# Sequential mutations in a 65-residue minibinder against a PE domain-containing protein

The target was a PE domain-containing protein from Microbacterium.

Target sequence: MSDVVVNIDVITDDAENMWEDASERLIDAKGALPEIATPDFSSAFDAAALSAAYNGAVKALSAYLDGGSTEFLKFEKNLLEAAIVYGEAHGMTDAEIAALEGEIDV

Starting binder sequence: MSPEEIQRLIEKADTDPESLTLDELEDLADYIYDPSMNSEDLSEDDKQSVTDFLALVAEVVEALN

Here is the predicted structure of the unmutated complex.
């Protein structure tokens, strides 16, 4: 077994572990968000600005939770791409590369 | 944070919420907090809802950073 294969397994395990932990916390957050009652800003000073900012933040967080985090997906993709580049430079097999490329595309 | 930047983030969140970064979401959350907590006109239930939402934002940001 080569050092390249061990290094790729470590990189893949790190990405999978970070994804599983973040996914659990994101699923918890997705369940919690609709339980938060929407504040009524209508009686506050700056009602329009506060309401717009809050509603925009809710929309952004909801989209983030529904579609998977753009930042999380970007991080996982970058990590897996680095693993592919490293593996190609160090003699990774076509089957091993295809497996990693399948992880990026899904 | 300038009023122009906050307005840009509000418009971005309204039109393309999937494009907001975690840093931008955090900026909106920071903008919301002090005016909400210092308001004499918001009910305690409304302040609690703001607090709960901002805690959720912070939790998501921490999970992904």
């Amino acid at each position: 077994m080569s050092d390249v294969v061990v290094n790729i397994d470590v990189i893949t395990d790190d990405a999978e572990n970070m994804w599983e932990d973040a996914s659990e916390r994101l699923i918890d957050a997705k369940g919690a968000l609709p339980e938060i009652a929407t504040p009524d800003f209508s009686s506050a000073f700056d009602a329009a600005a506060l309401s717009a900012a809050y509603n925009g933040a809710v929309k952004a967080l909801s989209a983030y939770l529904d579609g998977g985090s753009t930042e999380f997906l970007k991080f996982e993709k970058n990590l897996l791409e680095a693993a592919i580049v490293y593996g190609e430079a160090h003699g990774m097999t076509d089957a091993e590369i295809a497996a990693l490329e399948g992880e990026i595309d899904v | 944070m300038s009023p122009e930047e906050i307005q840009r983030l509000i418009e971005k969140a309204d039109t393309d919420p999937e494009s907001l970064t975690l840093d931008e979401l955090e900026d909106l959350a920071d903008y919301i907090y002090d005016p909400s907590m210092n308001s004499e006109d918001l009910s305690e239930d409304d302040k609690q809802s703001v607090t709960d939402f901002l805690a959720l934002v912070a939790e998501v940001v921490e999970a992904l950073n």

All structures and all effects on binding described here were computed, and none was measured.

## 1. Mutant E18D/L42M/E62Q

E18D/L42M/E62Q: predicted to give no change in binding against the template, meaning the best design so far (here, the starting design). The template was kept. Loop residue L42 rested on target F41 and A44, and M42 did the same. E18, in a loop, and E62, in helix 3, made only marginal contacts with the target, as did their replacements. One flexible, nonpolar side chain probably substituted for another at position 42.

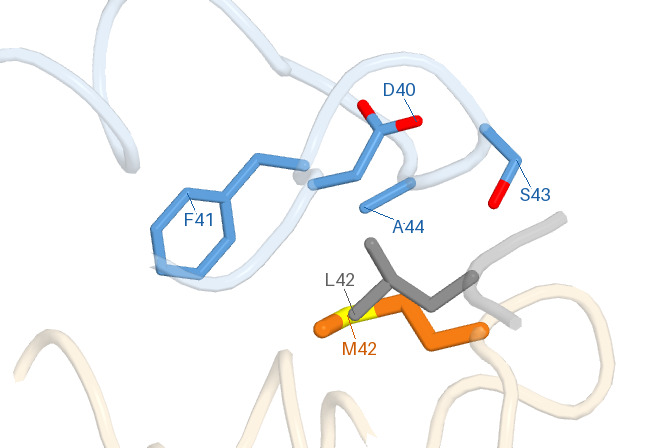
Close-up of L42M, with the old side chain in gray, the new one in orange, and target residues D40, F41, S43 and A44 in blue. Only one of the repeated predictions is pictured each time, with dashes for its possible hydrogen bonds; a bond that most other predictions lack is treated as absent in the text.

## 2. Mutant I32Q/V50F

Assuming the binder acquired I32Q/V50F, the complex with the target was predicted to be far less stable. The template was unchanged. There, I32 in helix 2 sat against target A53 and Y54, and V50 in helix 3 against P39 and F41. The mutant complex could not be modelled reliably, so its contacts cannot be described. Polar Q32 may have been a poor match for a largely nonpolar contact, but the two mutations were not separated.

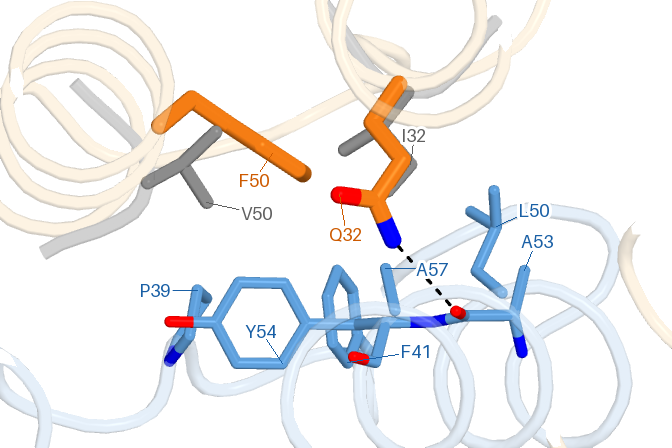
Close-up of I32Q and V50F, with target residues P39, F41, L50, A53, Y54 and A57.

## 3. Mutant P3R/D14N

Affinity annotation (P3R/D14N): predicted improvement over the template. This mutant became the new template. In helix 1, D14 had formed a salt bridge with target K59. N14 instead hydrogen-bonded to the backbone of A52 and to K59, while its own backbone also bonded to K59. Neither P3 nor R3, also in helix 1, held a steady target contact. The neutral amide possibly gained more from hydrogen bonding than it lost in charge pairing, though P3R was not tested apart.

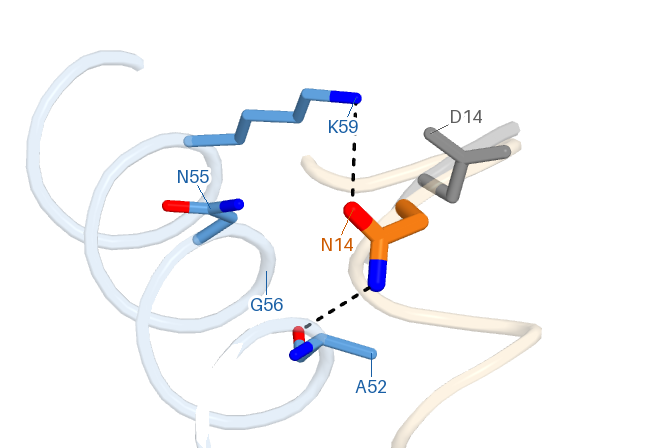
Close-up of D14N, with target residues A52, N55, G56 and K59.

## 4. Mutant L25Y/V60L/A63T

Should the binder carry L25Y/V60L/A63T, its affinity for the target was predicted to fall sharply. The template stayed in place. Its L25, in helix 2, lay on target A57 and Y64. In helix 3, V60 met L26, L61 and L65, and A63 met A22 and R25. No trustworthy model of the mutant interface was obtained. A bulky aromatic at position 25 may not have fitted, but any of the three mutations could have contributed.

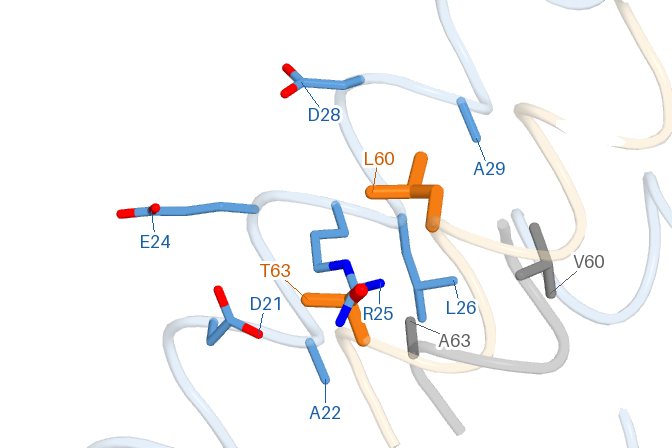
Close-up of V60L and A63T, with the mutant laid onto the template's pose and target residues D21, A22, E24, R25, L26, D28 and A29.

## 5. Mutant L22K/L64I

L22K/L64I: predicted to give no change in binding. The template was retained. At the start of helix 2, L22 packed against target Y64 and hydrogen-bonded to it through its backbone; K22 kept both contacts. In helix 3, L64 had touched Y64 and F72, whereas I64 touched L26, Y64 and F75. The long hydrocarbon part of lysine could plausibly still cover Y64.

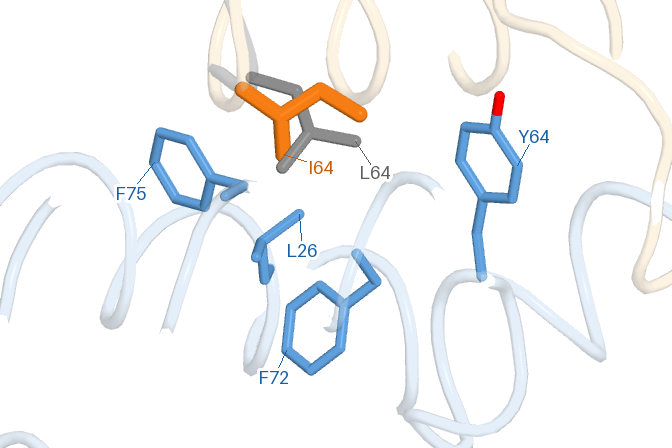
Close-up of L64I, with target residues L26, Y64, F72 and F75.

## 6. Mutant I10T/L20K/I32L

Assuming the binder acquired I10T/L20K/I32L, the complex with the target was predicted to be less stable. The template did not change. T10 in helix 1 still met target A52 and A53, and L32 in helix 2 still met A53 and Y54. Loop residue K20 stayed on A60 but lost the backbone hydrogen bond that L20 had made to Y64. The backbone bonds from N14 to K59 and from L22 to Y64 also disappeared. These losses may explain the decline, which cannot be assigned to one mutation.

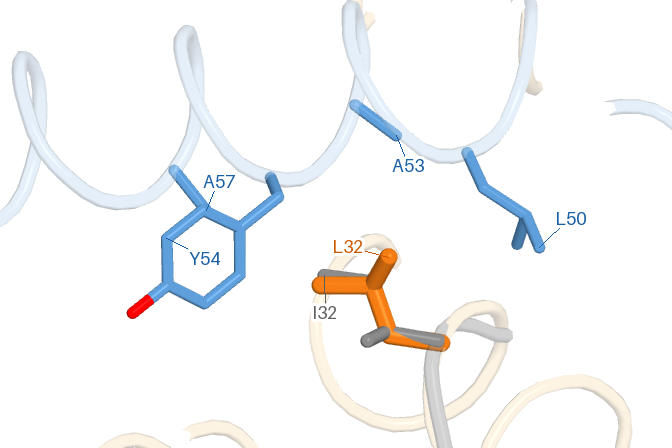
Close-up of I32L, with target residues L50, A53, Y54 and A57.

## 7. Mutant Q7E/Y31F/A63I

Affinity annotation (Q7E/Y31F/A63I): predicted improvement over the template. This mutant replaced it. In helix 2, Y31 had contacted target A53 alone, while F31 reached A49, L50 and A53. In helix 3, I63 kept A63's contacts with A22 and R25 and added L26. Q7, in helix 1, had made only a marginal contact with A49, and E7 made none that was steady. The extra nonpolar contact at positions 31 and 63 probably helped, but their shares are unknown.

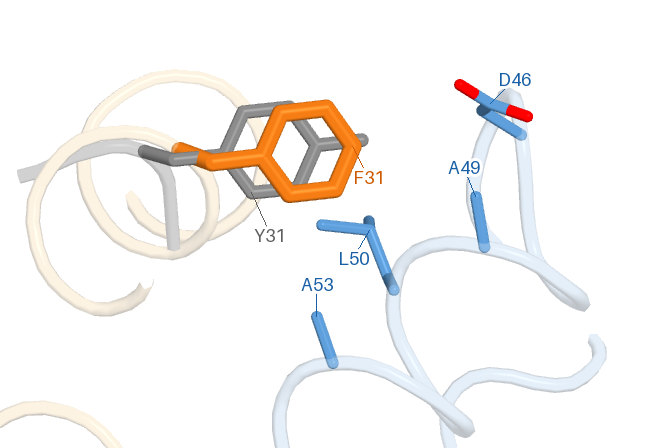
Close-up of Y31F, with target residues D46, A49, L50 and A53.

## 8. Mutant L25F/F53H/E59D

Should the binder carry L25F/F53H/E59D, its affinity for the target was predicted to fall sharply. The template was kept. In helix 3, F53 had covered target L33, Y54, A57, V58 and L61; H53 retained only Y54 and V58. E59 had formed a salt bridge with R25, but the shorter D59 made no steady contact. F25, in helix 2, gained A60 and L61 but lost Y64. Replacing a large nonpolar ring with a more polar one was a likely cost, though not an isolated one.

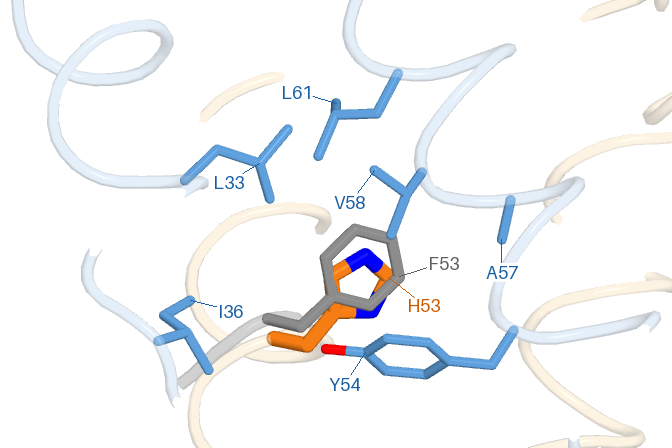
Close-up of F53H, with target residues L33, I36, Y54, A57, V58 and L61.

## 9. Mutant N14K/L22P

N14K/L22P: predicted to be a worse binder than the template, which was retained. N14 in helix 1 had hydrogen-bonded to target K59 and to the backbone of A52; K14 was left with marginal contacts to both residues. P22 in helix 2 still packed on Y64 but lost L22's backbone hydrogen bond to it, while neighbouring T21 gained one. Placing a positive charge near K59 was probably unfavorable, although L22P may also have contributed.

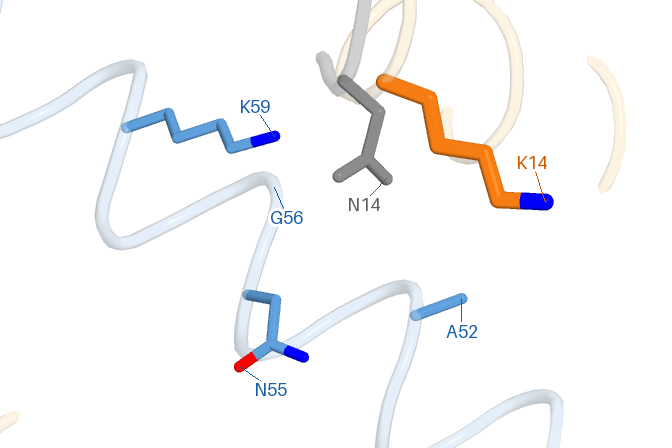
Close-up of N14K, with target residues A52, N55, G56 and K59.

## 10. Mutant E18A/I32V

Assuming the binder acquired E18A/I32V, the complex with the target was predicted to be as stable as before. The template stood. Loop residue 18 had only a marginal contact with target A63, with or without its charge. In helix 2, V32 preserved I32's contacts with A53 and Y54 and added F41. Valine is smaller than isoleucine but equally nonpolar, which may be why the exchange was tolerated.

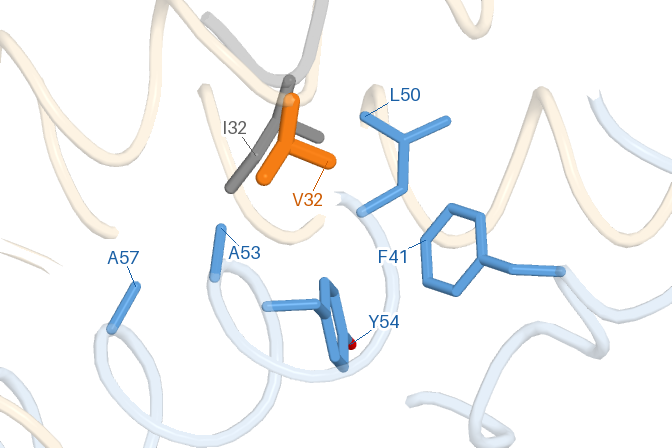
Close-up of I32V, with target residues F41, L50, A53, Y54 and A57.

## 11. Mutant L22Y/I32W/L42P

Affinity annotation (L22Y/I32W/L42P): large predicted decline from the template, which was not replaced. The binder shifted on the target. In helix 2, W32 exchanged I32's contacts with target A53 and Y54 for F41 and L50, and Y22 lost L22's contacts with Y64. Loop residue P42 no longer held F41 and A44. The much larger W32 may not have fitted the original arrangement, but the shift cannot be traced to a single mutation.

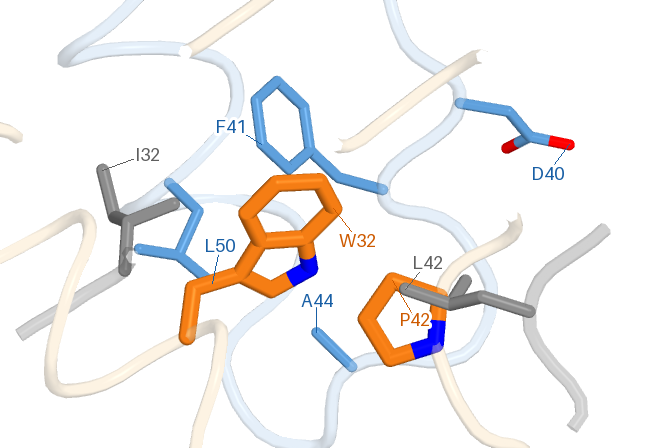
Close-up of I32W and L42P, with the old binder laid onto the new pose and target residues D40, F41, A44 and L50.

## 12. Mutant A13E/E18A

Should the binder carry A13E/E18A, its affinity for the target was predicted to fall. The template remained. In helix 1, A13 had rested on target G56; E13 did so too and added K59. However, adjacent N14 lost all its hydrogen bonds to A52 and K59. E18A again altered little in the loop, as it had alongside I32V, so suspicion falls on A13E. The larger, charged side chain may have disturbed N14.

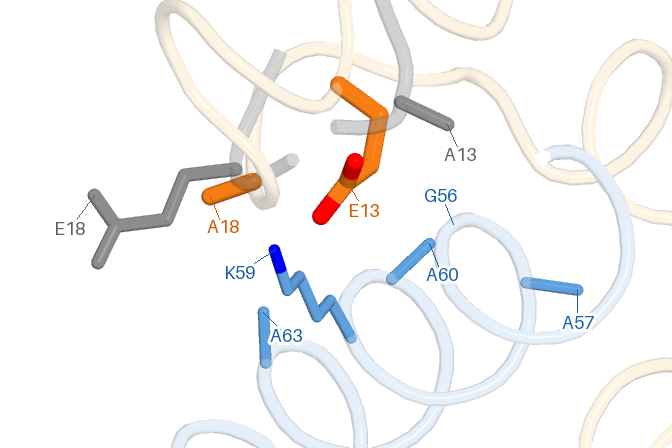
Close-up of A13E and E18A, with target residues G56, A57, K59, A60 and A63.

## 13. Mutant A13F/L56W

A13F/L56W: predicted to be a far worse binder, so the template was kept. In it, A13 in helix 1 touched target G56, and L56 in helix 3 filled a nonpolar site formed by A29, A32, L33 and I36. The mutant interface was not modelled with confidence. Both replacements were much larger than the originals, so crowding is a reasonable guess, but the contacts cannot confirm it or divide the effect.

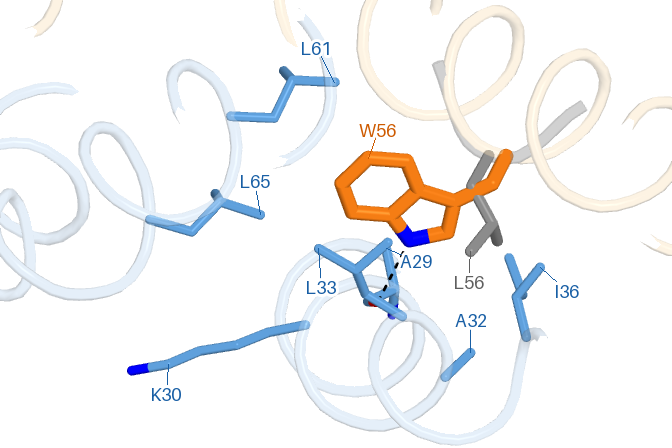
Close-up of L56W, with target residues A29, K30, A32, L33, I36, L61 and L65.

## 14. Mutant L42I/E62D/I63K

Assuming the binder acquired L42I/E62D/I63K, the complex with the target was predicted to be less stable. The template carried on. Loop residue I42 kept target F41 and A44. In helix 3, E62 had formed a salt bridge with R25 that the shorter D62 did not, and K63 lost I63's contacts with A22 and L26. K63 also brought a positive charge close to R25, a probable source of repulsion, though the mutations were not separated.

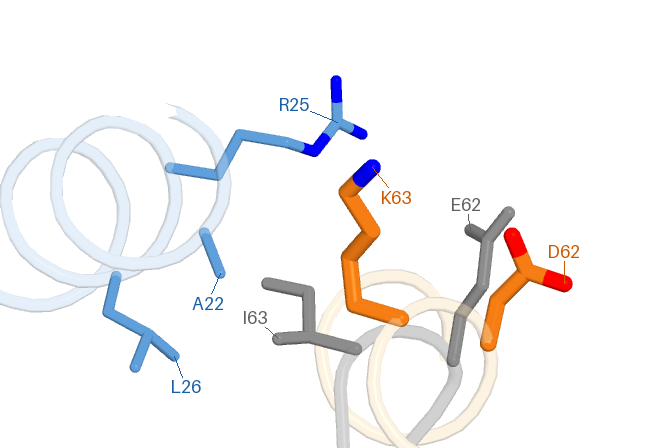
Close-up of I63K and E62D, with target residues A22, R25 and L26.

## 15. Mutant A13L/V57L

Affinity annotation (A13L/V57L): large predicted decline from the template, which was retained. L13 in helix 1 still sat on target G56, and L57 in helix 3 packed more fully on L61 than V57 had. Yet N14 lost its hydrogen bonds to A52 and K59, as it had with E13. A side chain larger than alanine at position 13 may have disturbed this neighbor, although V57L was not tested alone.

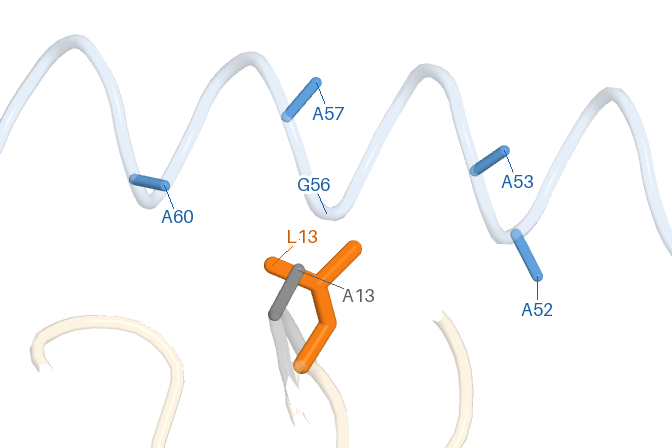
Close-up of A13L, with target residues A52, A53, G56, A57 and A60.

## 16. Mutant P35S/S39D

Should the binder carry P35S/S39D, its affinity for the target was predicted to rise. This mutant became the template. S35, in helix 2, kept P35's contact with target L50. In the following loop, S39 had only brushed A44, whereas D39 packed against it and hydrogen-bonded to the backbone of F45. N14 lost one hydrogen bond to K59 but kept its backbone bond. The new bond from D39 is a plausible source of the gain, but P35S was not excluded.

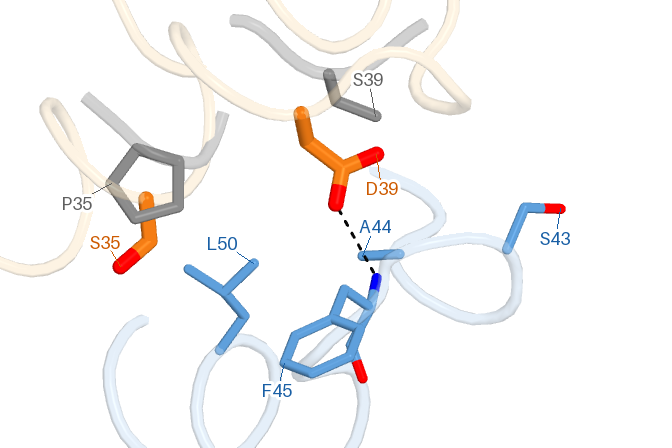
Close-up of S39D and P35S, with target residues S43, A44, F45 and L50.

## 17. Mutant L22F/D52H/L64E

L22F/D52H/L64E: predicted to be a worse binder than the template, which stayed. In helix 2, F22 packed on target Y64 and E71 but lost L22's backbone hydrogen bond to Y64. In helix 3, H52 kept D52's contact with I36, while E64 held Y64 and F72 only marginally. A charged side chain probably suited those two aromatic residues less well than leucine, but L22F may have contributed.

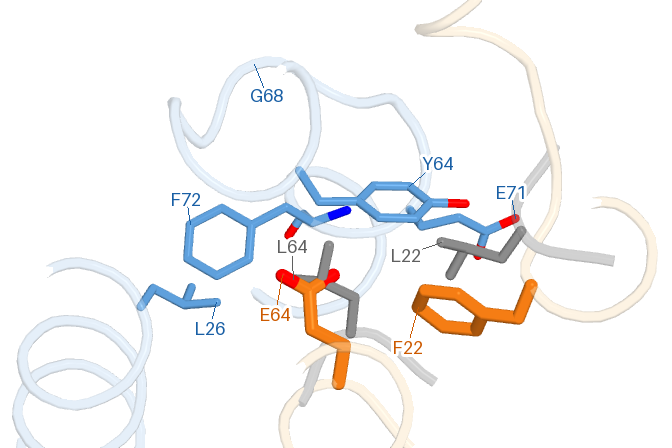
Close-up of L64E and L22F, with target residues L26, Y64, G68, E71 and F72.

## 18. Mutant L20I/I32V

Assuming the binder acquired L20I/I32V, the complex with the target was predicted to be as stable as before. The template was unchanged. Loop residue I20 kept both the contact with target A60 and the backbone hydrogen bond to Y64. In helix 2, V32 kept A53 and Y54 and added L50. Both exchanges preserved nonpolar character, which may explain the small effect.

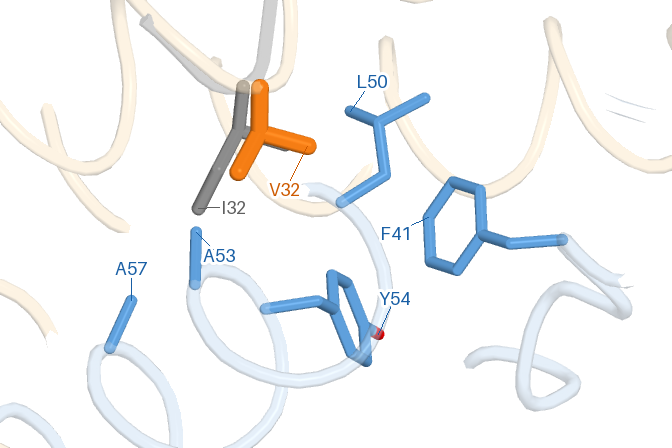
Close-up of I32V, with target residues F41, L50, A53, Y54 and A57.

## 19. Mutant I32V/A58T

Affinity annotation (I32V/A58T): no predicted departure from the template, which was retained. V32 in helix 2 again met target L50, A53 and Y54. Position 58, in helix 3, had no steady target contact as either alanine or threonine, so little effect would be expected there.

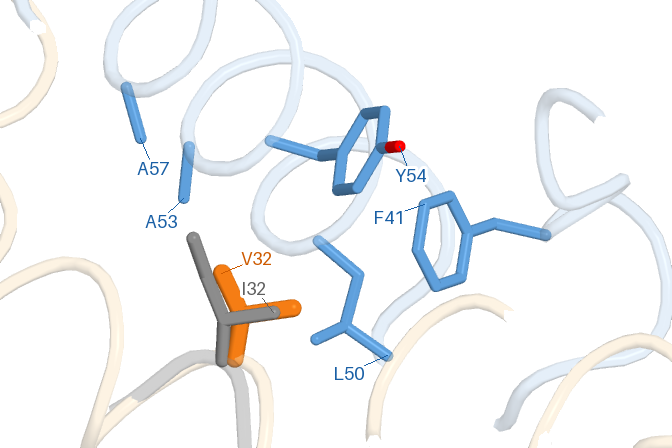
Close-up of I32V, with target residues F41, L50, A53, Y54 and A57.

## Final design

The best design was the P35S/S39D mutant, which also carried P3R, D14N, Q7E, Y31F and A63I. Its binding was predicted to be far stronger than that of the starting design. In its final model, R3 formed a salt bridge with target D46.

Final binder sequence: MSREEIERLIEKANTDPESLTLDELEDLADFIYDSSMNDEDLSEDDKQSVTDFLALVAEVVEILN

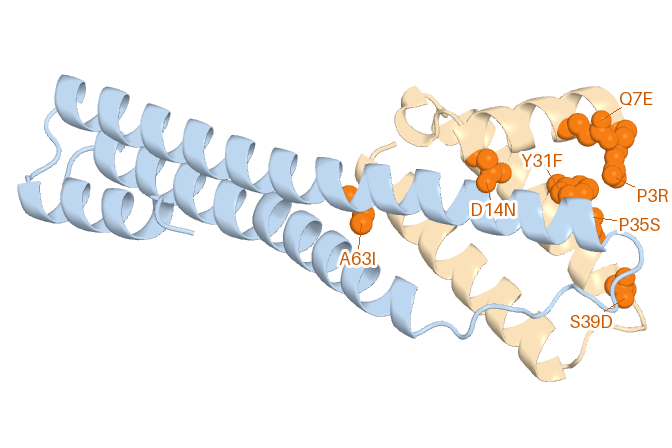
The whole final complex, with the target in pale blue, the binder in pale orange, and side chains that differ from the start as orange spheres.

## What this target wants from a binder

The predictions favor a nonpolar core. F53 and L56 in helix 3 cover target L33 and its neighbors, while L25 and L28 in helix 2 meet A57. Changes at 25, 53 and 56 appeared only in mutants with large predicted declines, always in combination. Position 32 accepted isoleucine or valine; glutamine and tryptophan accompanied large declines. Phenylalanine at 31 and isoleucine at 63 arrived together in an improved mutant, whereas threonine or lysine at 63 accompanied declines.

Position 13 is best kept as alanine: glutamate, phenylalanine and leucine all coincided with weaker predicted binding. Beside it, N14 suits A52 and K59, and lysine there is best avoided. Near the aromatic Y64 and F72, position 64 tolerated leucine or isoleucine, but glutamate came with a decline.

Polar side chains appear most useful where they have a defined partner. D39, D46 and S49 hydrogen-bond to the target's backbone at F45, D40 and A37. E59 and E62 pair with R25, where shortening to aspartate lost the contact, although E62Q was neutral in the starting design. Because most mutations were tested in groups, these preferences remain provisional.